# Side-chain swaps in a minibinder against a fibronectin type-III domain protein

The target was a fibronectin type-III domain-containing protein from Acidobacteriota, and the sequence used may represent just one domain of it. Its binding site lay across several strands and their adjoining loops.

Target sequence: MTQLVAHVESIAGDDEGLIMSAGLDVRAAAAPASTTPSAPPALTATAGDHDGEIDLSWDTVRGARSYVVERSPDPPTESSWTHAAVSTRSQTTIEELTSGTRYWFRVAAITATGQSGWSNPAMKIAP

Starting 68-residue minibinder: SKKKKKNADDDDDDEFYRELDKALADFVKETGWTIDPNDPKDRELLKEFLKYQDEVEEELKKRRAAKR

In silico complex, binder last:
């Protein structure tokens, strides 16, 4: 019976950390498991019809309201990714790329509960 | 199947999505979009993004209606 003593720290000033009670509701707080979005699968990059254009497409993610797309020069690093586009469909065309240059792309879904992880990256040399 | 090629409607839809996507991309650039999916503090930015998306959609619908 350890009602300890909740009193133990009666003030428990430090015990905000006890709130690490994180434990207690952590699961409940994580209860949105069914709402954790999946990374978009099947990202593909193909040469667009015009110089400097690459077409991207991916499979839709349930619940996604839109998708954020990033691009990276070669080689991709943790800090090389920059914003490329947002799409409310499951495809987009990236324009004004430098022909002959290799680019990497990744996409994440945006849902009401959060942004998904990033897709597997796709690479294409811009036409 | 929806009649994916209803003439004027299809053209309006393409323009609608293009403008919507551009507005959302601008939001992402202006806010420096760095949402950590595990950080609850970023929930507010996500809520703002989704609200903005709804507002832009509504504004674009009004614009199309107001053209006539």
């Amino acid at each position: 019976m350890t009602q300890l003593v909740a009193h133990v720290e009666s003030i428990a000033g430090d015990d905000e950390g006890l709130i690490m009670s994180a434990g207690l509701d952590v699961r409940a707080a994580a209860a949105p498991a069914s709402t954790t979005p999946s990374a978009p699968p099947a990202l593909t990059a193909t040469a667009g019809d015009h110089d400097g254009e690459i077409d991207l497409s991916w499979d839709t993610v349930r619940g996604a309201r839109s998708y954020v797309v990033e691009r990276s020069p070669d080689p991709p690093t943790e800090s090389s990714w920059t914003h490329a586009a947002v799409s409310t469909r499951s495809q987009t065309t990236i324009e004004e790329l430098t022909s002959g240059t290799r680019y990497w792309f990744r996409v994440a879904a945006i849902t009401a509960t959060g942004q998904s992880g990033w897709s597997n990256p796709a690479m294409k040399i811009a036409p | 199947s929806k009649k994916k090629k209803k003439n004027a409607d299809d053209d309006d839809d393409d323009e609608f999505y293009r403008e919507l996507d551009k507005a959302l991309a601008d939001f992402v650039k202006e806010t420096g979009w760095t949402i950590d999916p595990n950080d609850p503090k970023d929930r507010e930015l996500l809520k703002e993004f989704l609200k903005y998306q709804d507002e832009v959609e509504e504004e674009l619908k009004k614009r199309r209606a107001a053209k006539r």

All structures and binding changes described here were computational predictions, not laboratory observations.

The binder met the site with two helices and their connecting loop. On helix 1, Asp14 and Tyr17 engaged target Arg89, while Leu20, Asp21, Leu24, Ala25 and Val28 lined the target stretch from His83 to Thr88. Loop residue Trp33 reached target Ile110 and Gln115. On helix 2, Leu46, Phe49 and Leu50 lay along target Ile110 to Gly114, and Leu50, Gln53 and Asp54 gathered around target Arg65.

Each mutant was made from the best design so far, called the reference, and compared with it. Swaps always name binder residues.

## Y17Q + D21S + V28S + D54Q

The mutant Y17Q + D21S + V28S + D54Q scored far below the starting design and could not be placed reliably on the target. Tyr17 had rested against target Arg89, Asp21 had hydrogen-bonded to target Thr88, Val28 had touched target His83 and Val86, and Asp54 had formed a salt bridge with target Arg65. With both helices altered together, no single swap could be blamed.

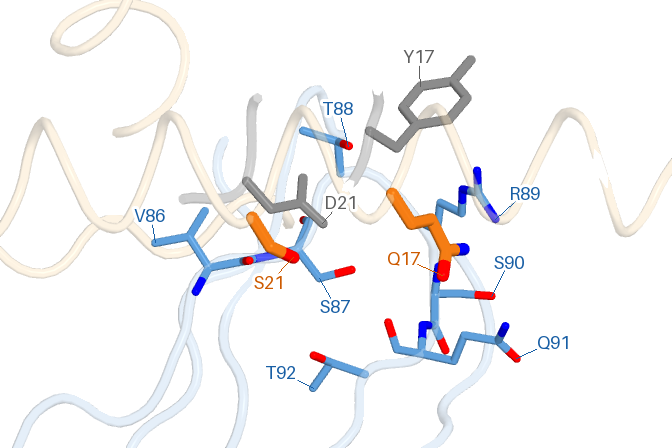
D21S and Y17Q are overlaid on the earlier pose near target Val86 to Thr92, with old side chains gray, new ones orange and target residues blue. Each close-up shows one of several predicted models, with close polar atoms joined by dashes; the text follows the consensus of the predictions, so the two can differ.

## D13Q + F49L + L50R + D54F

Predicted binding was far worse with D13Q + F49L + L50R + D54F. Binder Asp13 had no lasting contact, but Phe49 had leaned on target Ile110, Leu50 on target Arg65 and Ala112, and Asp54 had paired with that same arginine. No dependable pose emerged. Removing a negative charge and adding a positive one beside an arginine may have hurt, as may losing the aromatic ring.

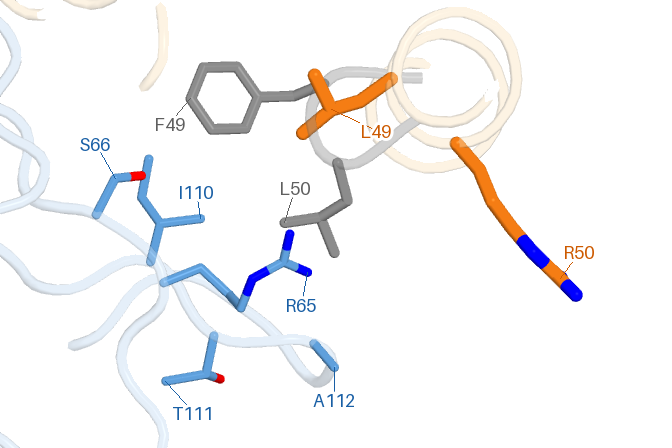
F49L and L50R are superimposed on the earlier pose beside target Arg65, Ile110 and Ala112.

## D21F

On its own, D21F scored far below the reference, leaving the binder's placement uncertain. From helix 1, Asp21 had fitted against target Val86 and Ser87 and hydrogen-bonded to both the backbone and side chain of target Thr88. A carboxylate can accept bonds from a backbone NH and a hydroxyl. The phenyl ring offered no equivalent and probably needed more room.

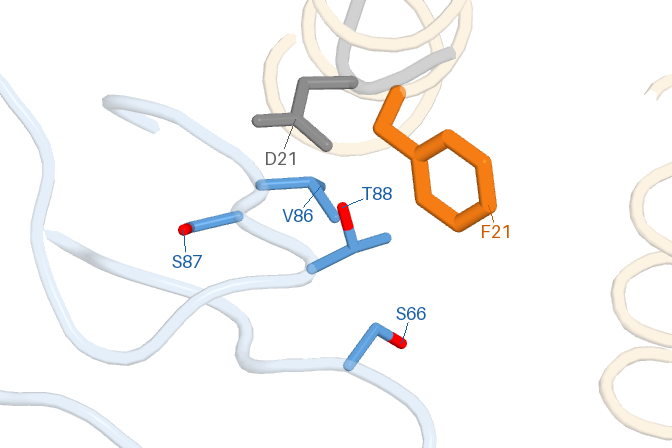
D21F is overlaid on the earlier pose near target Val86, Ser87 and Thr88.

## K29V

K29V scored above the reference and was carried forward. Near the end of helix 1, Lys29 had only grazed target His83, whereas valine settled against it. Firmer contact with the histidine ring plausibly explained the gain, perhaps helped by valine having less flexibility to lose on binding.

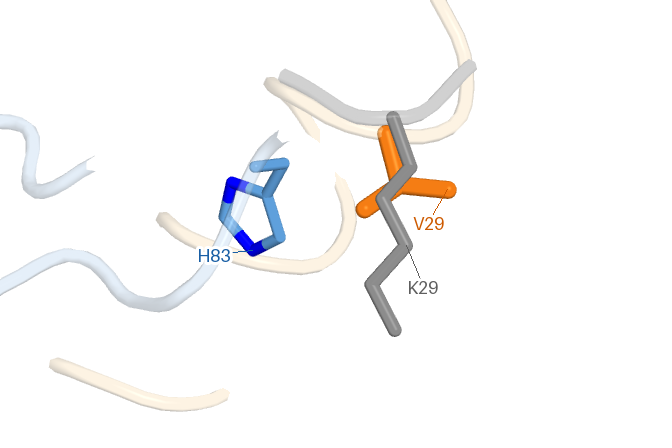
K29V is shown beside target His83.

## L24F

The L24F mutant was predicted to bind far worse than the new reference. Leu24, on helix 1, had lain against target Val86. Phenylalanine kept that contact and also reached target Thr88, so the contacts alone did not explain the drop. The larger, rigid ring may have fitted poorly between helix and strand.

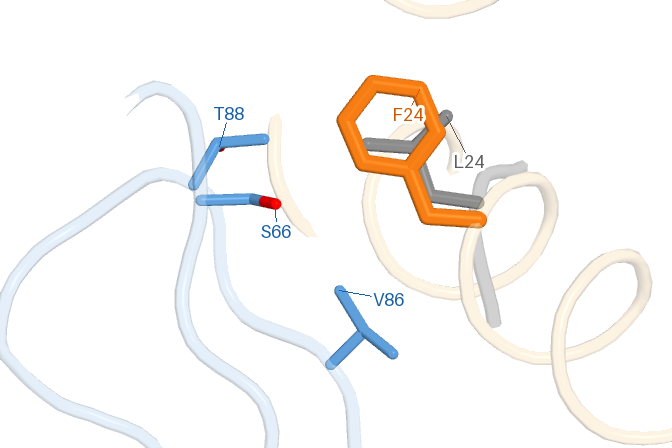
L24F appears with target Ser66, Val86 and Thr88.

## D21I

With D21I, the design scored far below the reference and had no trustworthy bound arrangement. Isoleucine was smaller than the phenylalanine tried here, yet equally unable to hydrogen-bond to target Thr88. This suggested that lost polarity mattered, beyond any crowding by a ring.

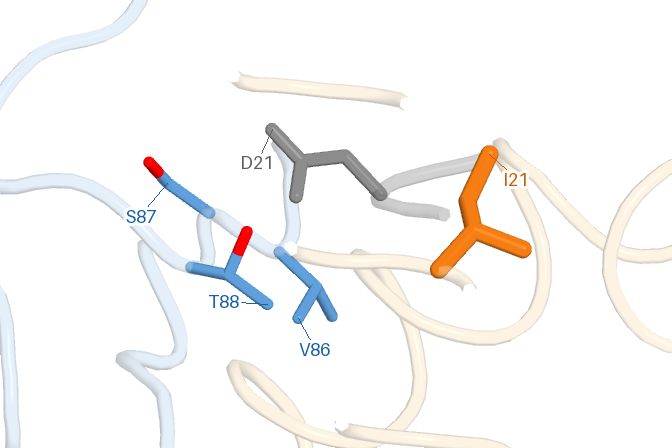
D21I is laid over the earlier pose beside target Val86, Ser87 and Thr88.

## E57Q

E57Q scored about level with the reference and was not kept. Glu57, on helix 2, had made only glancing contact with target Arg65, and glutamine found no regular partner. This charge apparently contributed little in that design.

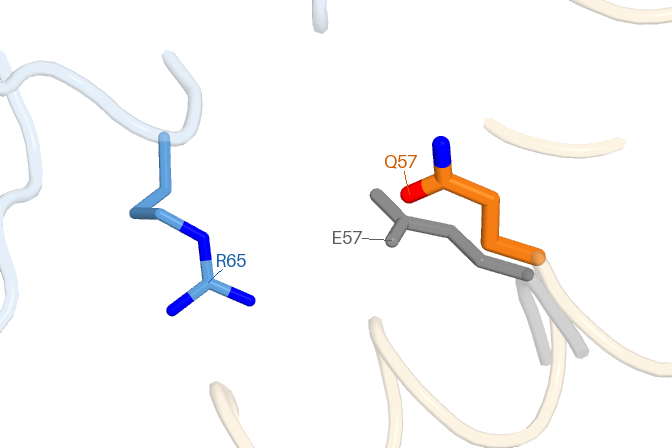
E57Q is drawn near target Arg65.

## D21L

Far worse binding was predicted for D21L, and its pose was unresolved. Leucine branches at the same carbon as aspartate, making it a rough nonpolar match in shape. The result strengthened the inference that the hydrogen bonds to target Thr88 were this position's main contribution.

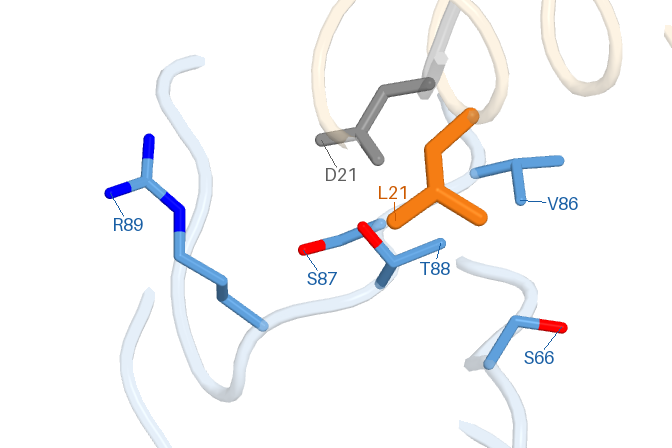
D21L is superimposed on the earlier pose near target Ser66 and Val86 to Arg89.

## V28F

V28F scored below the reference. The ring retained valine's contacts from helix 1 to target His83 and Val86 and added target Val68, which binder Ile35 now touched too. However, binder Val29 came away from target His83, and binder Trp33 lost its hydrogen bond to target Gln115. The extra bulk seemed to rearrange its neighbors at a net cost.

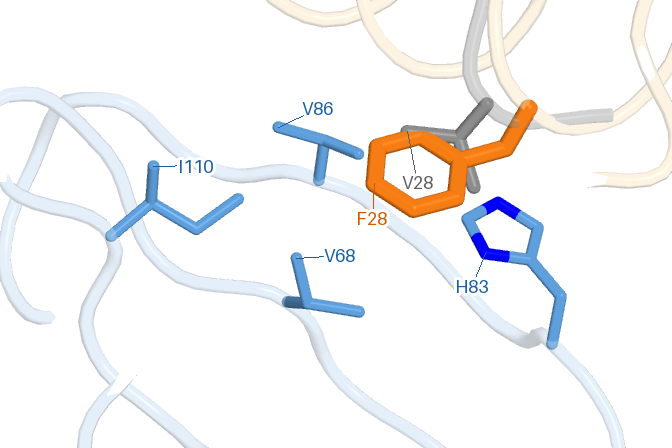
V28F is shown among target Val68, His83, Val86 and Ile110.

## D21Q

The D21Q mutant was predicted to bind worse, though the loss was smaller than with the nonpolar swaps at this position. Glutamine preserved the hydrogen bonds to target Thr88 and gained one to target Ser87. Its amide probably stood in partly for the carboxylate, but aspartate's shorter reach, its charge or both appeared to suit the site better.

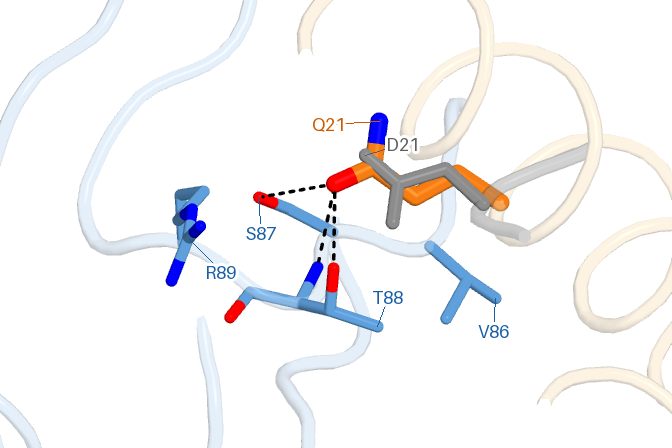
D21Q appears alongside target Val86, Ser87, Thr88 and Arg89.

## W33N

W33N scored far below the reference. From the binder's loop, tryptophan had covered target Ile110 and hydrogen-bonded to target Gln115. Asparagine did neither and merely brushed target His83, while binder Ile35 lost contact with target Gln115. A small polar group presumably could not replace the broad indole surface against a nonpolar side chain.

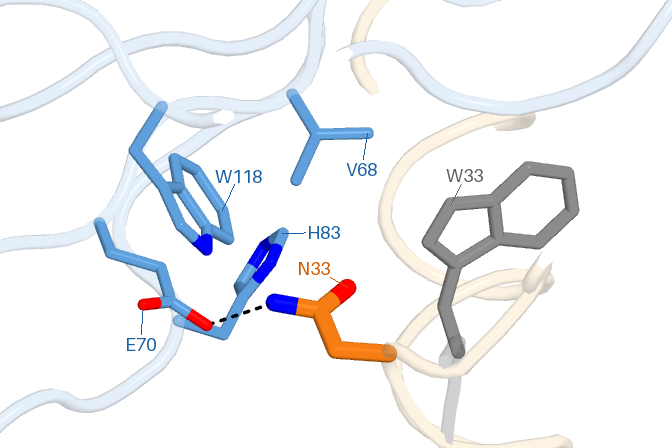
W33N is shown near target Val68, Glu70, His83 and Trp118, with the old binder overlaid on the new pose.

## D14A + L50K + Q53A + D54S

Together, D14A + L50K + Q53A + D54S gave far worse predicted binding and no reliable placement. The swaps removed the salt bridges from binder Asp14 to target Arg89 and from binder Asp54 to target Arg65, along with the amide by which binder Gln53 had bonded to the latter's backbone. They also put lysine where leucine had touched target Arg65. A poorer charge match was a reasonable explanation, although the individual effects could not be separated.

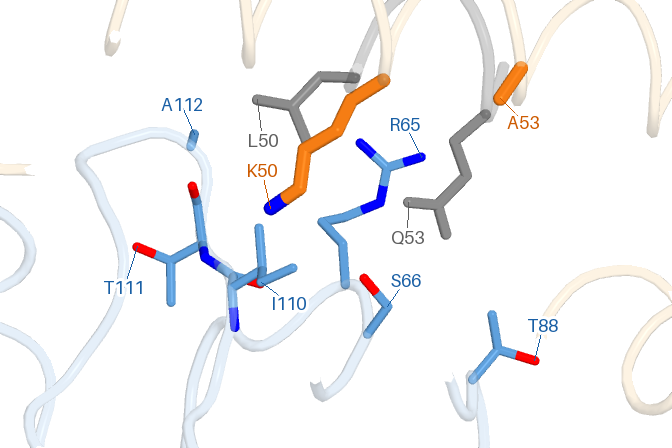
L50K and Q53A are laid over the earlier pose near target Arg65, Ser66 and Ala112.

## K3R

Predicted binding was essentially unchanged by K3R, so the reference stayed. Lys3, in the binder's N-terminal loop, had only skimmed target Asp49, outside the main site. Arginine kept the positive charge and made no persistent contact.

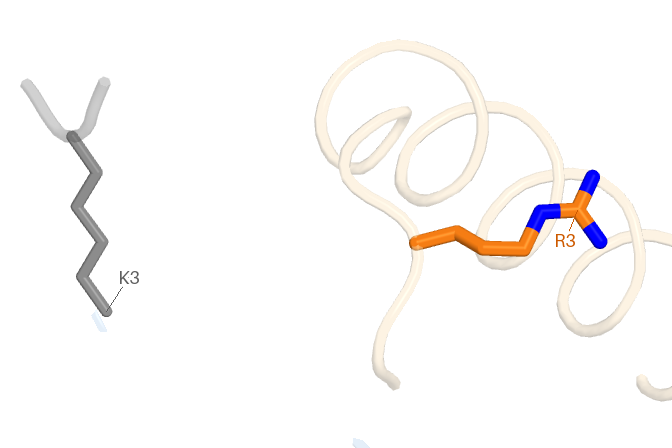
K3R is shown with the old binder overlaid on the new pose and no target residue close enough to draw.

## L24W

The L24W mutant scored far below the reference, and its position on the target was uncertain. Both aromatic replacements for binder Leu24 had now fared badly. The space beside target Val86 therefore seemed to suit a moderate aliphatic side chain better than a large ring.

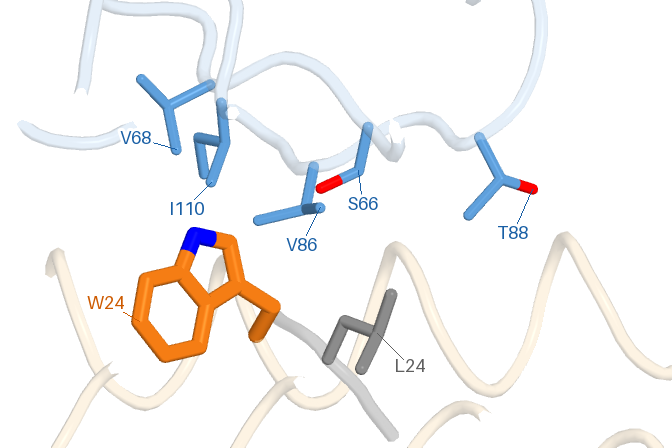
L24W is superimposed on the earlier pose among target Ser66, Val68, Val86, Thr88 and Ile110.

## L46H

L46H was predicted to bind better and joined K29V in the reference. Leu46, on helix 2, had rested on target Gly114. Histidine kept that contact and added a hydrogen bond to the backbone of target Thr111. Loops often expose unpaired backbone groups, so a side chain that could both lie against the loop and bond to it was a plausible advantage.

Changes nearby may also have contributed. Binder Ile35 gained contacts with target Val68 and Trp118, binder Asp42 replaced Trp33 as the hydrogen-bond partner of target Gln115, and binder Val28 lost touch with target Val86.

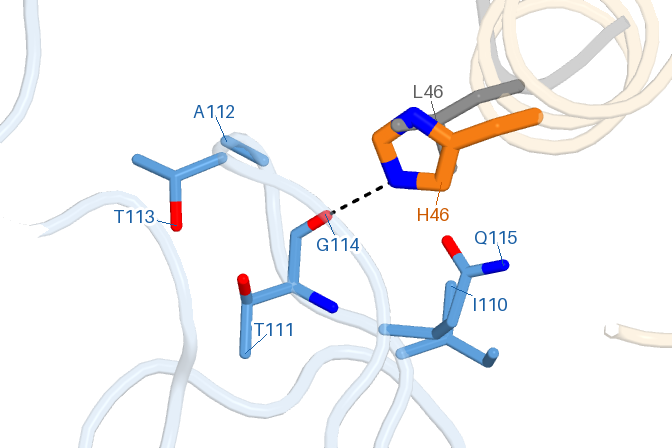
L46H is drawn beside target Ile110 to Gln115.

## L50K

Tried alone, L50K scored below the updated reference. Leucine had touched target Arg65 and Ala112 from helix 2. Lysine stayed against the alanine and hydrogen-bonded to its backbone but left the arginine, and binder Asp42 lost its bond to target Gln115. Repulsion from target Arg65 may have outweighed the new bond, consistent with the earlier combinations that placed a positive charge here.

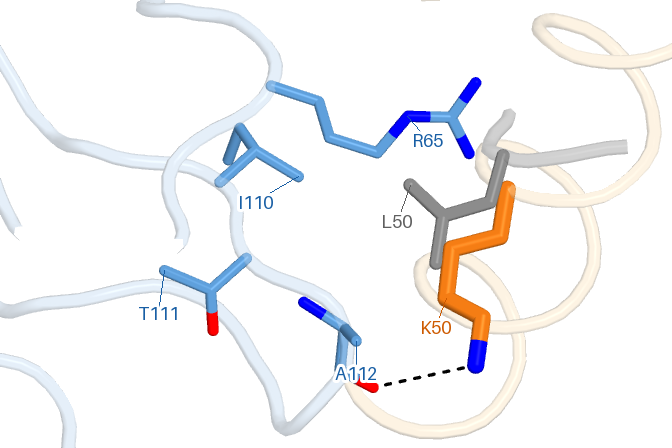
L50K appears with target Arg65, Ile110, Thr111 and Ala112.

## E19R + A25S + V29R + K47A

The combination E19R + A25S + V29R + K47A scored above the reference, and all four swaps were kept. On helix 1, Ser25 retained alanine's contact with target Val86, reached target Ala85 and hydrogen-bonded to target His83. Binder Arg29 lay against that histidine as valine had, so the contact did not require valine. Binder positions 19 and 47 had no stable target contact before or after. The serine's new bond was an attractive explanation, but no mutant isolated it.

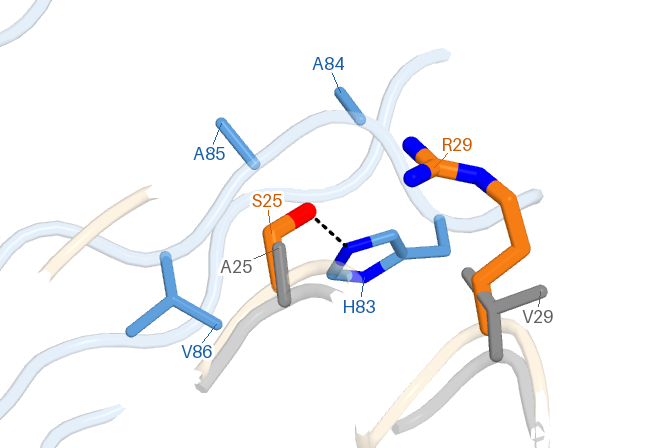
A25S and V29R are shown along target His83, Ala84, Ala85 and Val86.

## D10E

D10E scored about the same as the reference and was not adopted. Neither acid engaged the target steadily from this early part of helix 1, so lengthening the side chain presumably changed little.

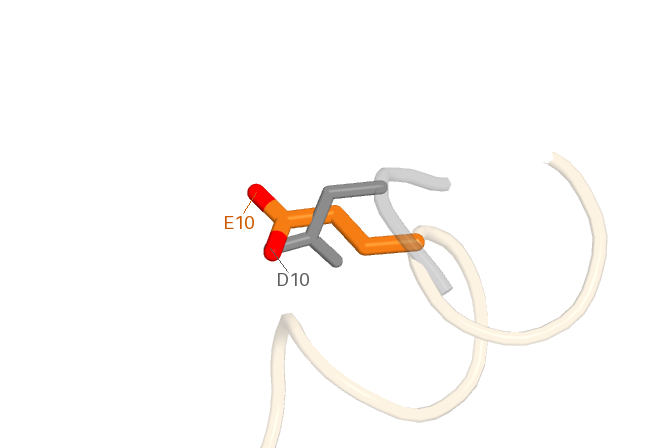
D10E is shown with no target residue near enough to draw.

## The resulting design

The best design overall carried E19R + A25S + K29R + L46H + K47A relative to the start, with position 29 having passed through valine. It was predicted to bind far better than the starting design, and its interface was modelled with confidence.

Final sequence: SKKKKKNADDDDDDEFYRRLDKALSDFVRETGWTIDPNDPKDRELHAEFLKYQDEVEEELKKRRAAKR

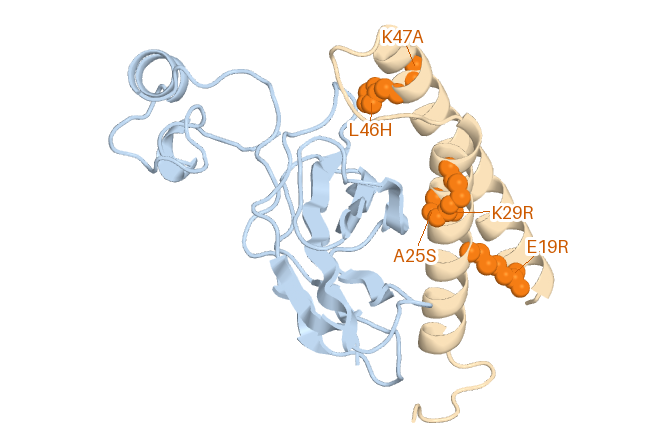
The whole final complex is shown with the target pale blue, the binder pale orange and side chains that differ from the start as orange spheres.

## What this target wanted from a binder

On helix 1, the predictions favored a short hydrogen-bond acceptor, Asp21, facing target Thr88, and moderate aliphatic side chains at Leu24 and Val28. Small, polar Ser25 and a residue at position 29 that lay against target His83 accompanied further gains. In the binder's loop, the large aromatic Trp33 was favored against target Ile110, with nonpolar Ile35 meeting target Val68, Gln115 and Trp118.

On helix 2, the predictions favored His46 bonding to the target backbone at Thr111 and Gly114, supported by Asp42 at target Gln115 and nonpolar Phe49 and Leu50 at target Ile110 and Ala112. The best design also paired Asp14 and Tyr17 with target Arg89, and Gln53, Asp54 and Glu57 with target Arg65. Of these arginine partners, only Glu57 was swapped alone, with little effect while its contact was still marginal.

The predictions argued against nonpolar residues at binder position 21, aromatic rings at 24 or 28, a small polar residue at 33 and a positive charge at 50. Several mutants gained contacts yet scored lower, so matching size, charge and hydrogen bonding appeared to matter more than touching more of the target.